# Exploring minibinder substitutions against a PIN domain protein

The target is a PIN domain-containing protein from Ignavibacteriota.

Target sequence: MNQKTIPRFLIETDVLADHLITDSKTESYLIKLMKSGICFTSVLNASELFLLTDSQLELQRVNDVLYSIKVLGIHARYSLSVPKYKNRFNNLRDTLFYILADLNKLTIVSLKPDRFNNINVNSYHPEFIISQVF

Starting minibinder: NKIDKDDLSDLELILLIVKFRLRNRGKFDEFGDAYEAFQEFLREQGVIFDEEDEEIYEDFKFFFGRR

Structure prediction before any mutation:
Amino acid sequence: MNQKTIPRFLIETDVLADHLITDSKTESYLIKLMKSGICFTSVLNASELFLLTDSQLELQRVNDVLYSIKVLGIHARYSLSVPKYKNRFNNLRDTLFYILADLNKLTIVSLKPDRFNNINVNSYHPEFIISQVF
Amino acid sequence: NKIDKDDLSDLELILLIVKFRLRNRGKFDEFGDAYEAFQEFLREQGVIFDEEDEEIYEDFKFFFGRR
Repeated sequence: MNQKTIPRFLIETDVLADHLITDSKTESYLIKLMKSGICFTSVLNASELFLLTDSQLELQRVNDVLYSIKVLGIHARYSLSVPKYKNRFNNLRDTLFYILADLNKLTIVSLKPDRFNNINVNSYHPEFIISQVF
Repeated sequence: NKIDKDDLSDLELILLIVKFRLRNRGKFDEFGDAYEAFQEFLREQGVIFDEEDEEIYEDFKFFFGRR
């Protein structure tokens, strides 16, 4: 088996948000994933995380999370792929998130991974990935 | 101003749980007290839901039980 490539993860907002509520004494799913591979998210996810904040302290914590991972833009040409996935996802936001993963060859990581079960992109719960590292 | 719970996406429900947890960090020791407060939070957010909704309960239990 020739598996030398470092895994590349597209982290859904739920995993990022889980990190924000993880006790400082506990290693979050996000931290464990960062030890397992290269973690990406998108401007969609970053925006959703900023919308959760009510204070300067919370805003700083979101900035710290986003600085620790790679935040991808939504490329203008991604819209060309939207018709391919017509009626496969409940909303445009999920469709664009999936297209980002598909076109960048990323594995989606979500607390509800079945939302993205489809042919070309793997979608896993963090526990599945973490258990395979061992 | 009101939204039926069935119109919330799975992600939206999760983010409401997280927002509740951020606002109430350290305030609850018992699951029952926390869950009742979360249901009141949902009402304050304009969410219309069945108090016996299993998805709300299971999602909240999952996030609360990890702490």

All structures and binding effects described here are computed predictions, and none has been measured.

## Round 1: Arg23→Phe

Arg23→Phe gives a large predicted loss. In the starting design, this arginine in the binder's first helix forms a salt bridge with target Asp54. Phenylalanine cannot pair with a carboxylate, which may explain the result, but the variant has no reliable docked structure to inspect.

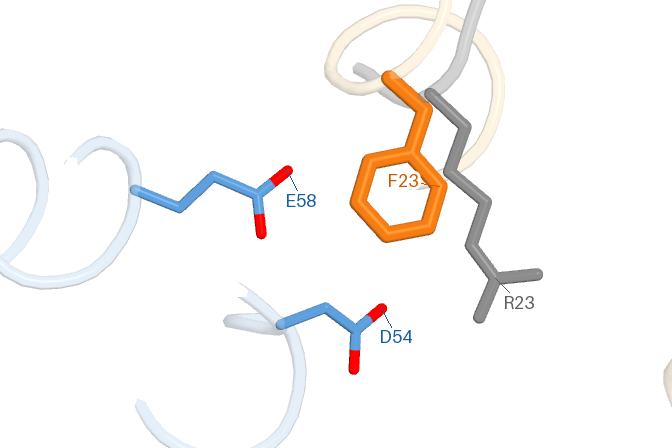
Binder Arg23→Phe beside target Asp54 and Glu58, with the old side chain gray, the new one orange and target residues blue. Dashes in these pictures mark polar contacts in a single prediction; a bond that most other predictions lack is treated as absent in the text.

## Round 2: Phe63→Leu/Arg67→Glu

Phe63→Leu/Arg67→Glu is predicted to strengthen binding. In the binder's third helix, Phe63 touches target Ile21 and Leu111. The smaller leucine keeps Ile21, while binder Phe62 picks up Leu111. At the binder's tail, Arg67 lies against target Ile21 and Thr22 and hydrogen-bonds to the Ile21 backbone, whereas glutamate only grazes target Asp23. Binder Asp10 also loses contact with target Lys112.

The two hydrophobic neighbours may now share the surface better, though this round cannot separate the substitutions. Both carry forward in what is now the current lead.

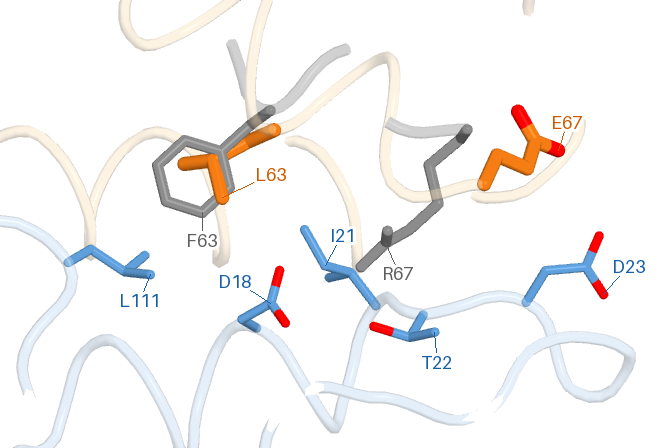
Binder Phe63→Leu/Arg67→Glu with target Asp18, Ile21, Thr22, Asp23 and Leu111.

## Round 3: Arg66→Asp

With Arg66→Asp, the modelled interaction gets much weaker. Arg66, in the binder's third helix, forms a salt bridge with target Asp18 and rests against target Tyr29. Aspartate is short and has the same charge as Asp18, and it keeps neither contact.

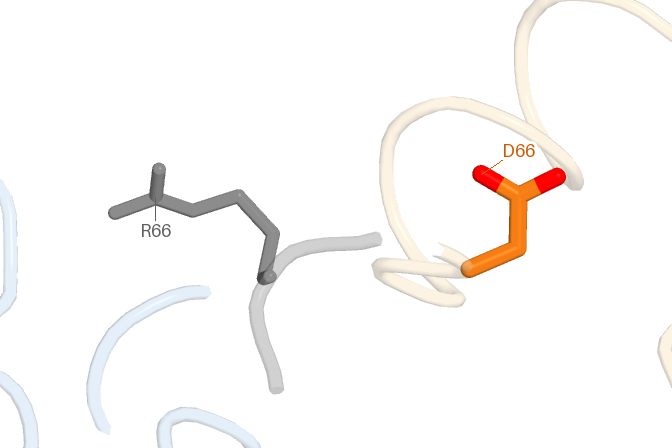
Binder Arg66→Asp, with the old binder overlaid on the new pose and no target residue near enough to draw.

## Round 4: Arg66→Phe

Arg66→Phe also comes out far behind in the prediction. An aromatic ring might seem a good partner for target Tyr29, but it finds no lasting contact and cannot replace the bridge to target Asp18. Binder Phe62 loses Tyr29 too, and binder Leu63 loses target Ile21. Bulk alone apparently cannot stand in for arginine.

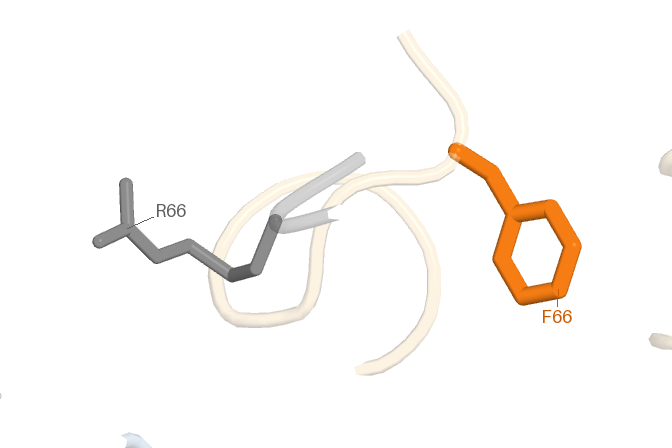
Binder Arg66→Phe, with the old binder superimposed on the new pose and no target residue within drawing range.

## Round 5: Val18→Ala/Arg25→Val

A large predicted loss follows Val18→Ala/Arg25→Val. Val18, in the binder's first helix, sits against target Ala17 and Ile21, which alanine only brushes. Arg25, in the following loop, hydrogen-bonds to the backbone of target Leu20, despite lying near the positive target Arg61. Valine removes that possible repulsion but loses touch with the target. Either substitution could be responsible.

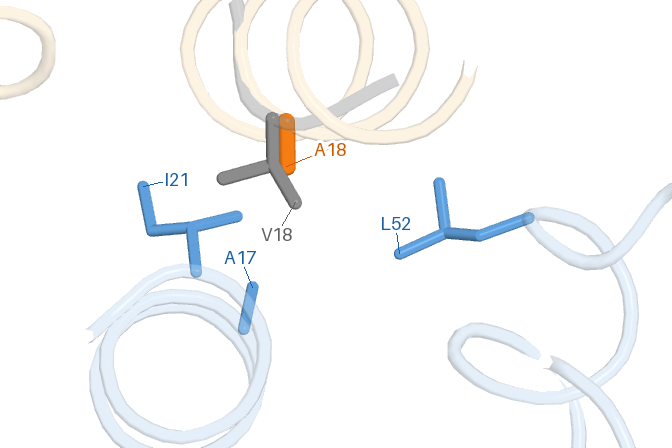
Binder Val18→Ala with target Ala17, Ile21 and Leu52.

## Round 6: Ile14→Leu/Lys19→Phe

Ile14→Leu/Lys19→Phe is predicted to be very harmful. Both positions are in the binder's first helix: Ile14 fits against target Asp14 and Lys112, while Lys19 skims target Leu51, Leu52 and Asp54. Leucine changes the branching, and phenylalanine removes a positive charge near an aspartate. The variant's placement is too uncertain to show which matters.

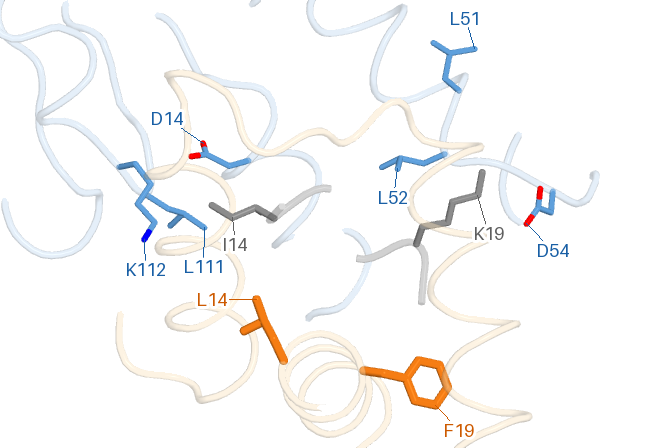
Binder Ile14→Leu/Lys19→Phe overlaid on the earlier design's pose, with target Asp14, Leu51, Leu52, Asp54, Leu111 and Lys112.

## Round 7: Arg66→Thr

Arg66→Thr is predicted to weaken binding sharply. The small, neutral threonine holds neither target Asp18 nor Tyr29, and a salt bridge gained between binder Glu55 and target Lys112 does not compensate. Acidic, aromatic and small polar replacements all fare badly, suggesting that this position needs arginine's combination of reach and positive charge.

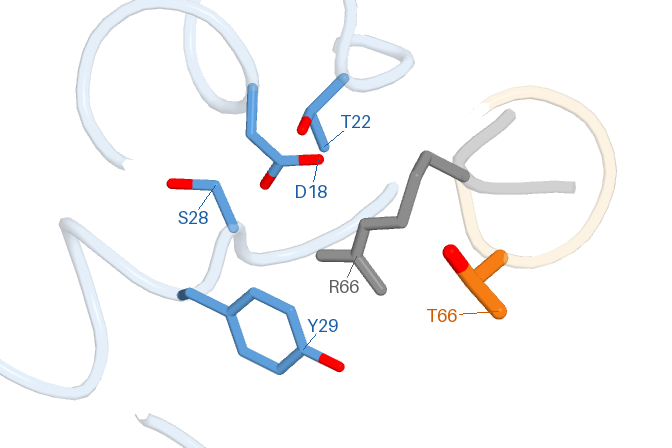
Binder Arg66→Thr with target Asp18, Thr22, Ser28 and Tyr29.

## Round 8: Leu22→Phe/Glu67→Asn

The prediction puts Leu22→Phe/Glu67→Asn far behind the current lead. Leu22, in the binder's first helix, lies against target Leu20 and Ile21. Phenylalanine keeps Leu20 but trades Ile21 for target Glu58 and Arg61, plausibly poorer company for a hydrophobic ring. Asn67 stays as marginal as the glutamate. The contacts point toward position 22, although its effect is not isolated.

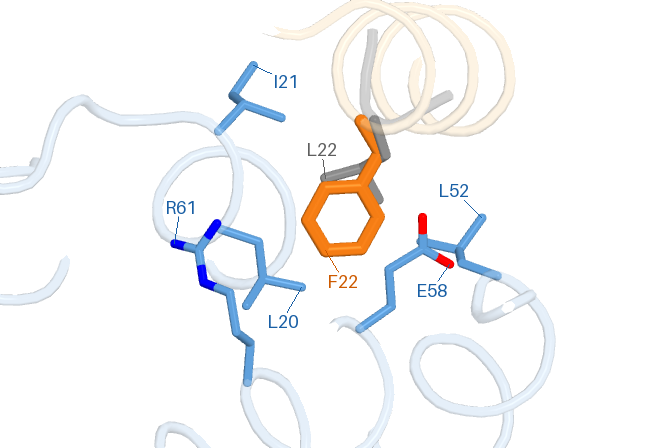
Binder Leu22→Phe with target Leu20, Ile21, Leu52, Glu58 and Arg61.

## Round 9: Phe62→Ile/Leu63→Ala

Phe62→Ile/Leu63→Ala makes the modelled interaction far weaker. Binder Phe62 spans target Tyr29 and Leu111, and isoleucine holds neither. Alanine at 63 retains only a trace of leucine's contact with target Ile21. Shrinking both side chains probably leaves the third helix with too little hydrophobic surface against the target.

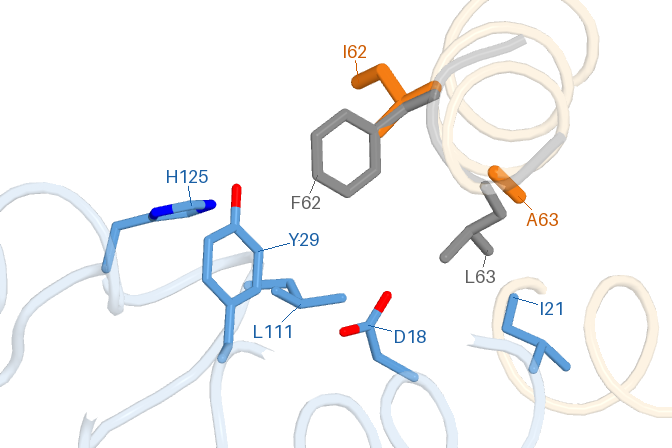
Binder Phe62→Ile/Leu63→Ala with target Asp18, Ile21, Tyr29, Leu111 and His125.

## Round 10: Leu11→Arg

Leu11→Arg produces a large predicted loss. Leu11, early in the binder's first helix, nestles against target Thr13 and Asp14. Arginine instead reaches target Glu48 for a salt bridge, but also comes close to the positive target Arg93 and Arg115. Repulsion and the lost leucine packing likely outweigh the new pair.

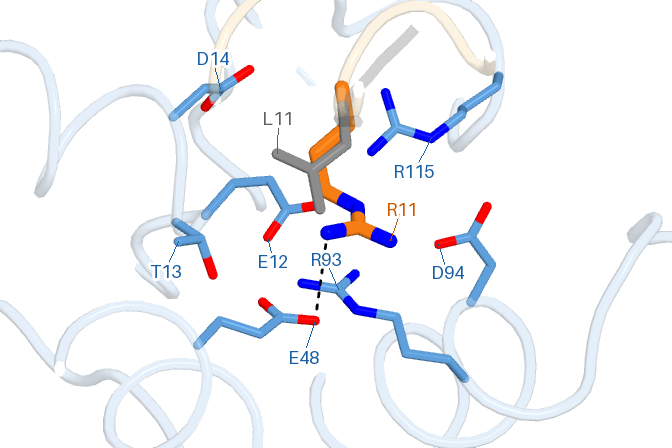
Binder Leu11→Arg with target Thr13, Asp14, Glu48, Arg93 and Arg115.

## Round 11: Glu67→Arg

Glu67→Arg leaves predicted binding about the same. The binder's last residue swaps a faint contact with target Asp23 for a backbone hydrogen bond to target Thr26. Since restoring arginine changes so little, Leu63 is the likelier source of the gain in round 2. The current lead keeps Glu67.

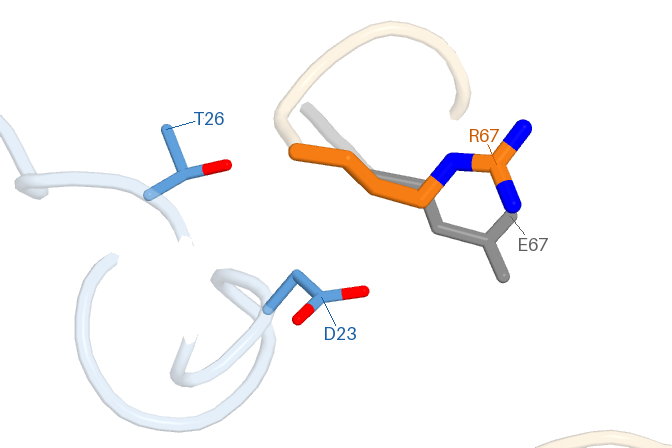
Binder Glu67→Arg with target Asp23 and Thr26.

## Round 12: Ile14→Asn/Phe62→Tyr

For Ile14→Asn/Phe62→Tyr, the predicted loss is large. Binder Ile14 normally meets target Asp14 and Lys112, and binder Phe62 meets target Tyr29 and Leu111. Both substitutions add polar groups, which can be costly to bury without a hydrogen-bond partner. No dependable pose emerges, so that explanation is tentative and neither can be blamed alone.

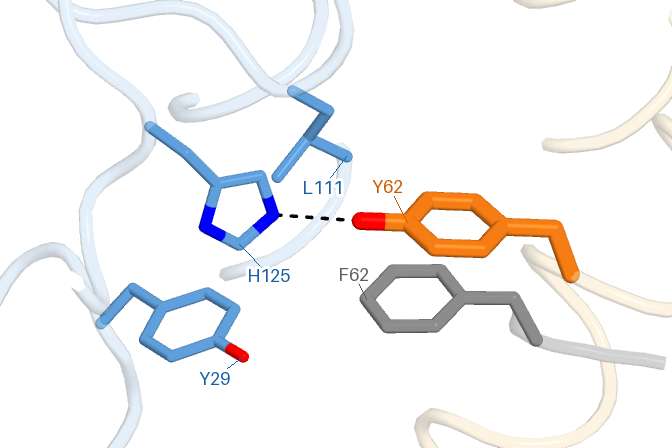
Binder Phe62→Tyr with target Tyr29, Leu111 and His125.

## Round 13: Arg21→Leu

Arg21→Leu comes out ahead in the prediction. In the current lead, this arginine in the binder's first helix makes only glancing contact with target Ile21. Leucine settles against it, joining binder Val18, Leu22 and Leu63. A nonpolar side chain probably covers this hydrophobic spot better than a flexible, charged one. Leu21 joins the current lead.

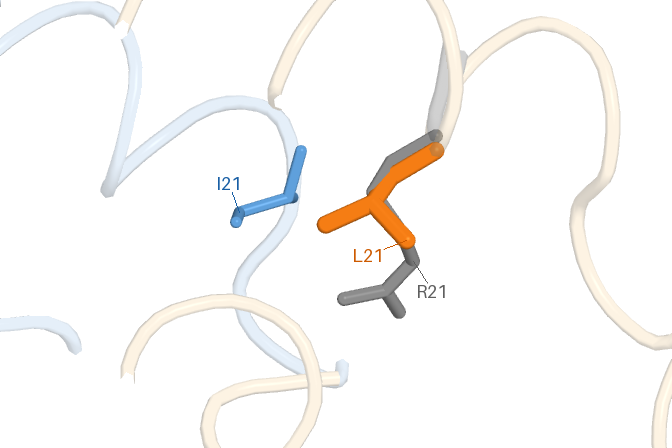
Binder Arg21→Leu with target Ile21.

## Round 14: Leu11→Glu

Leu11→Glu is predicted to weaken binding greatly. Glutamate forms a salt bridge with target Arg115, but gives up leucine's contact with target Thr13 and sits near the acidic target Glu12 and Asp14. As in round 10, a charge here finds both a partner and like-charged neighbours, which may be why neutral leucine suits the site better.

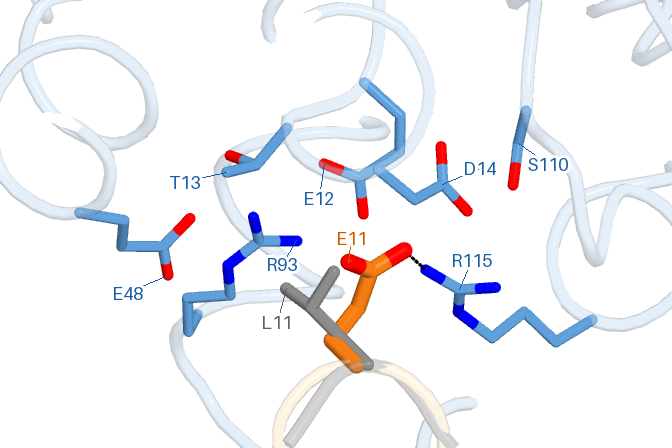
Binder Leu11→Glu with target Glu12, Thr13, Asp14 and Arg115.

## Round 15: Ala34→Gly/Glu67→Arg

Ala34→Gly/Glu67→Arg yields a predicted gain. Position 34, in the binder's second helix, has no persistent target contact as either residue, and position 67 only brushes target Ile21 and Asp23 before and after. The contacts do not explain the result. The neutral outcome of round 11 hints at a role for Gly34, but that comparison lacked Leu21. Both substitutions enter the current lead.

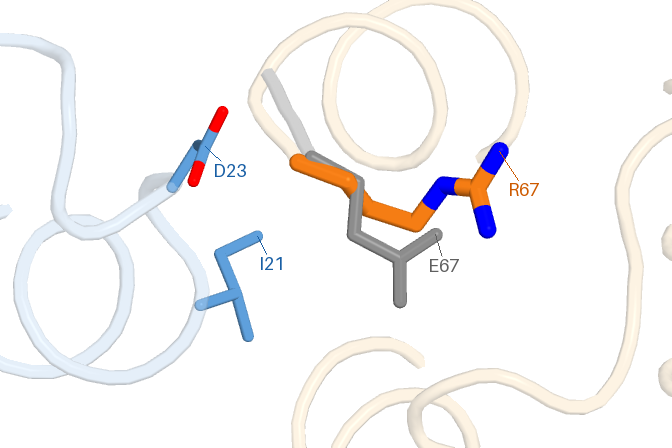
Binder Glu67→Arg with target Ile21 and Asp23.

## Round 16: Phe62→Leu/Arg67→Val

The modelled interaction gets weaker with Phe62→Leu/Arg67→Val. Binder Val67 makes firmer contact with target Ile21 than arginine does, but Leu62 loses hold of target Tyr29 and Leu111. This echoes isoleucine in round 9 and suggests that the ring is needed to span those residues, though position 62 never changes alone.

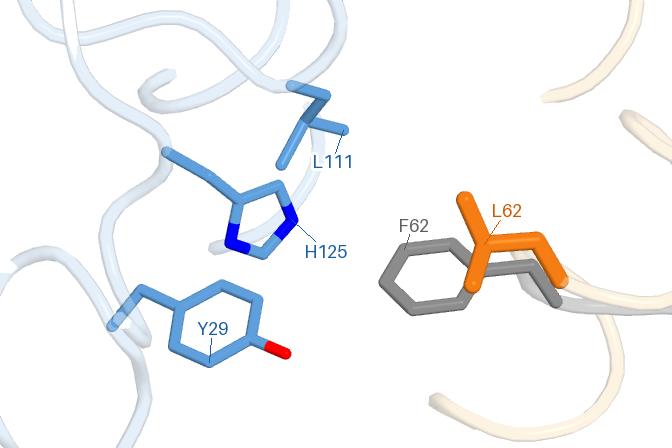
Binder Phe62→Leu with target Tyr29, Leu111 and His125.

## Round 17: Val18→Asn/Arg67→Thr

Val18→Asn/Arg67→Thr is predicted to be harmful. Binder Asn18 keeps valine's contacts with target Ala17 and Ile21, Thr67 closes onto Ile21, and binder Arg66 gains a backbone hydrogen bond with target Asp23. Lost contacts therefore do not account for the outcome. Placing a polar amide against nonpolar side chains is a plausible cost, though Thr67 may contribute.

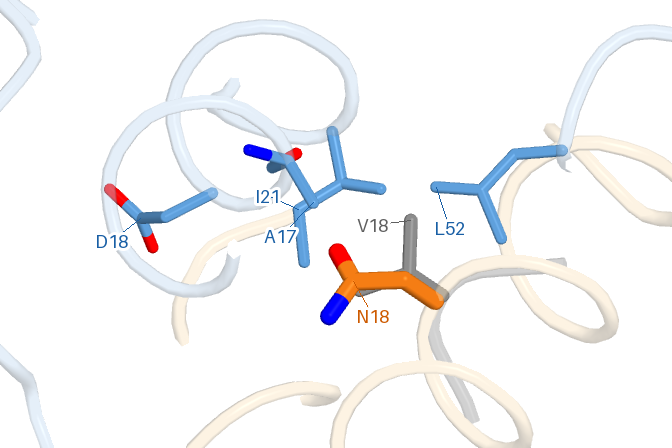
Binder Val18→Asn with target Ala17, Asp18, Ile21 and Leu52.

## Round 18: Phe28→Tyr

Phe28→Tyr is predicted to be harmless, with no clear benefit. Neither ring in this binder loop stays in touch with the target, so the added hydroxyl presumably has little to affect. The current lead keeps Phe28.

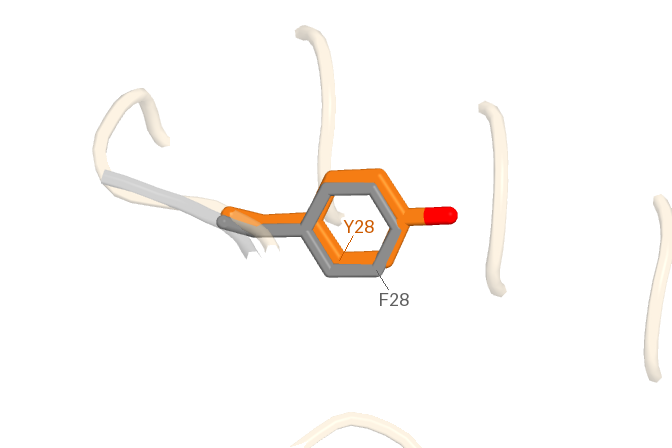
Binder Phe28→Tyr, with no target residue close enough to show.

## What the predictions favor

The best design is the one from round 15, with a confidently modelled interface and a large predicted gain over the start. It carries Arg21→Leu/Ala34→Gly/Phe63→Leu, with position 67 back at its original arginine.

Final sequence: NKIDKDDLSDLELILLIVKFLLRNRGKFDEFGDGYEAFQEFLREQGVIFDEEDEEIYEDFKFLFGRR

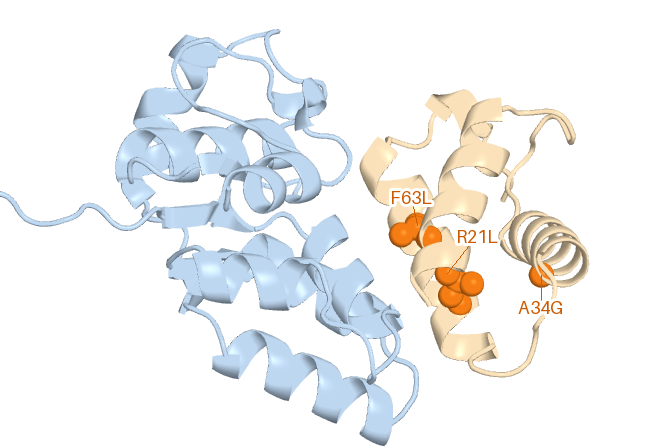
The final complex, with the target pale blue, the binder pale orange and side chains that differ from the start as orange spheres.

The predictions favor aliphatic side chains around target Ile21, supplied by binder Val18, Leu21, Leu22 and Leu63. Along the first helix, binder Leu11, Ile14 and Leu15 extend the packing over target Thr13, Asp14, Leu52 and Lys112. Binder Phe62 spans target Tyr29 and Leu111. The preferences at 14, 18, 22 and 62 rest on paired substitutions, and Leu15 is untested.

They also favor arginine at binder positions 23 and 66, paired with target Asp54 and Asp18. The salt bridge from binder Asp59 to target Lys112 and the hydrogen bond from binder Arg25 to the target Leu20 backbone persist, though neither is tested alone. Binder position 67 accepts either charge, and 28 accepts either ring tried.

The changes to avoid, by these predictions, are removing Arg23 or Arg66, putting either charge at binder position 11, and probably making the hydrophobic contact residues polar or cutting them down to alanine.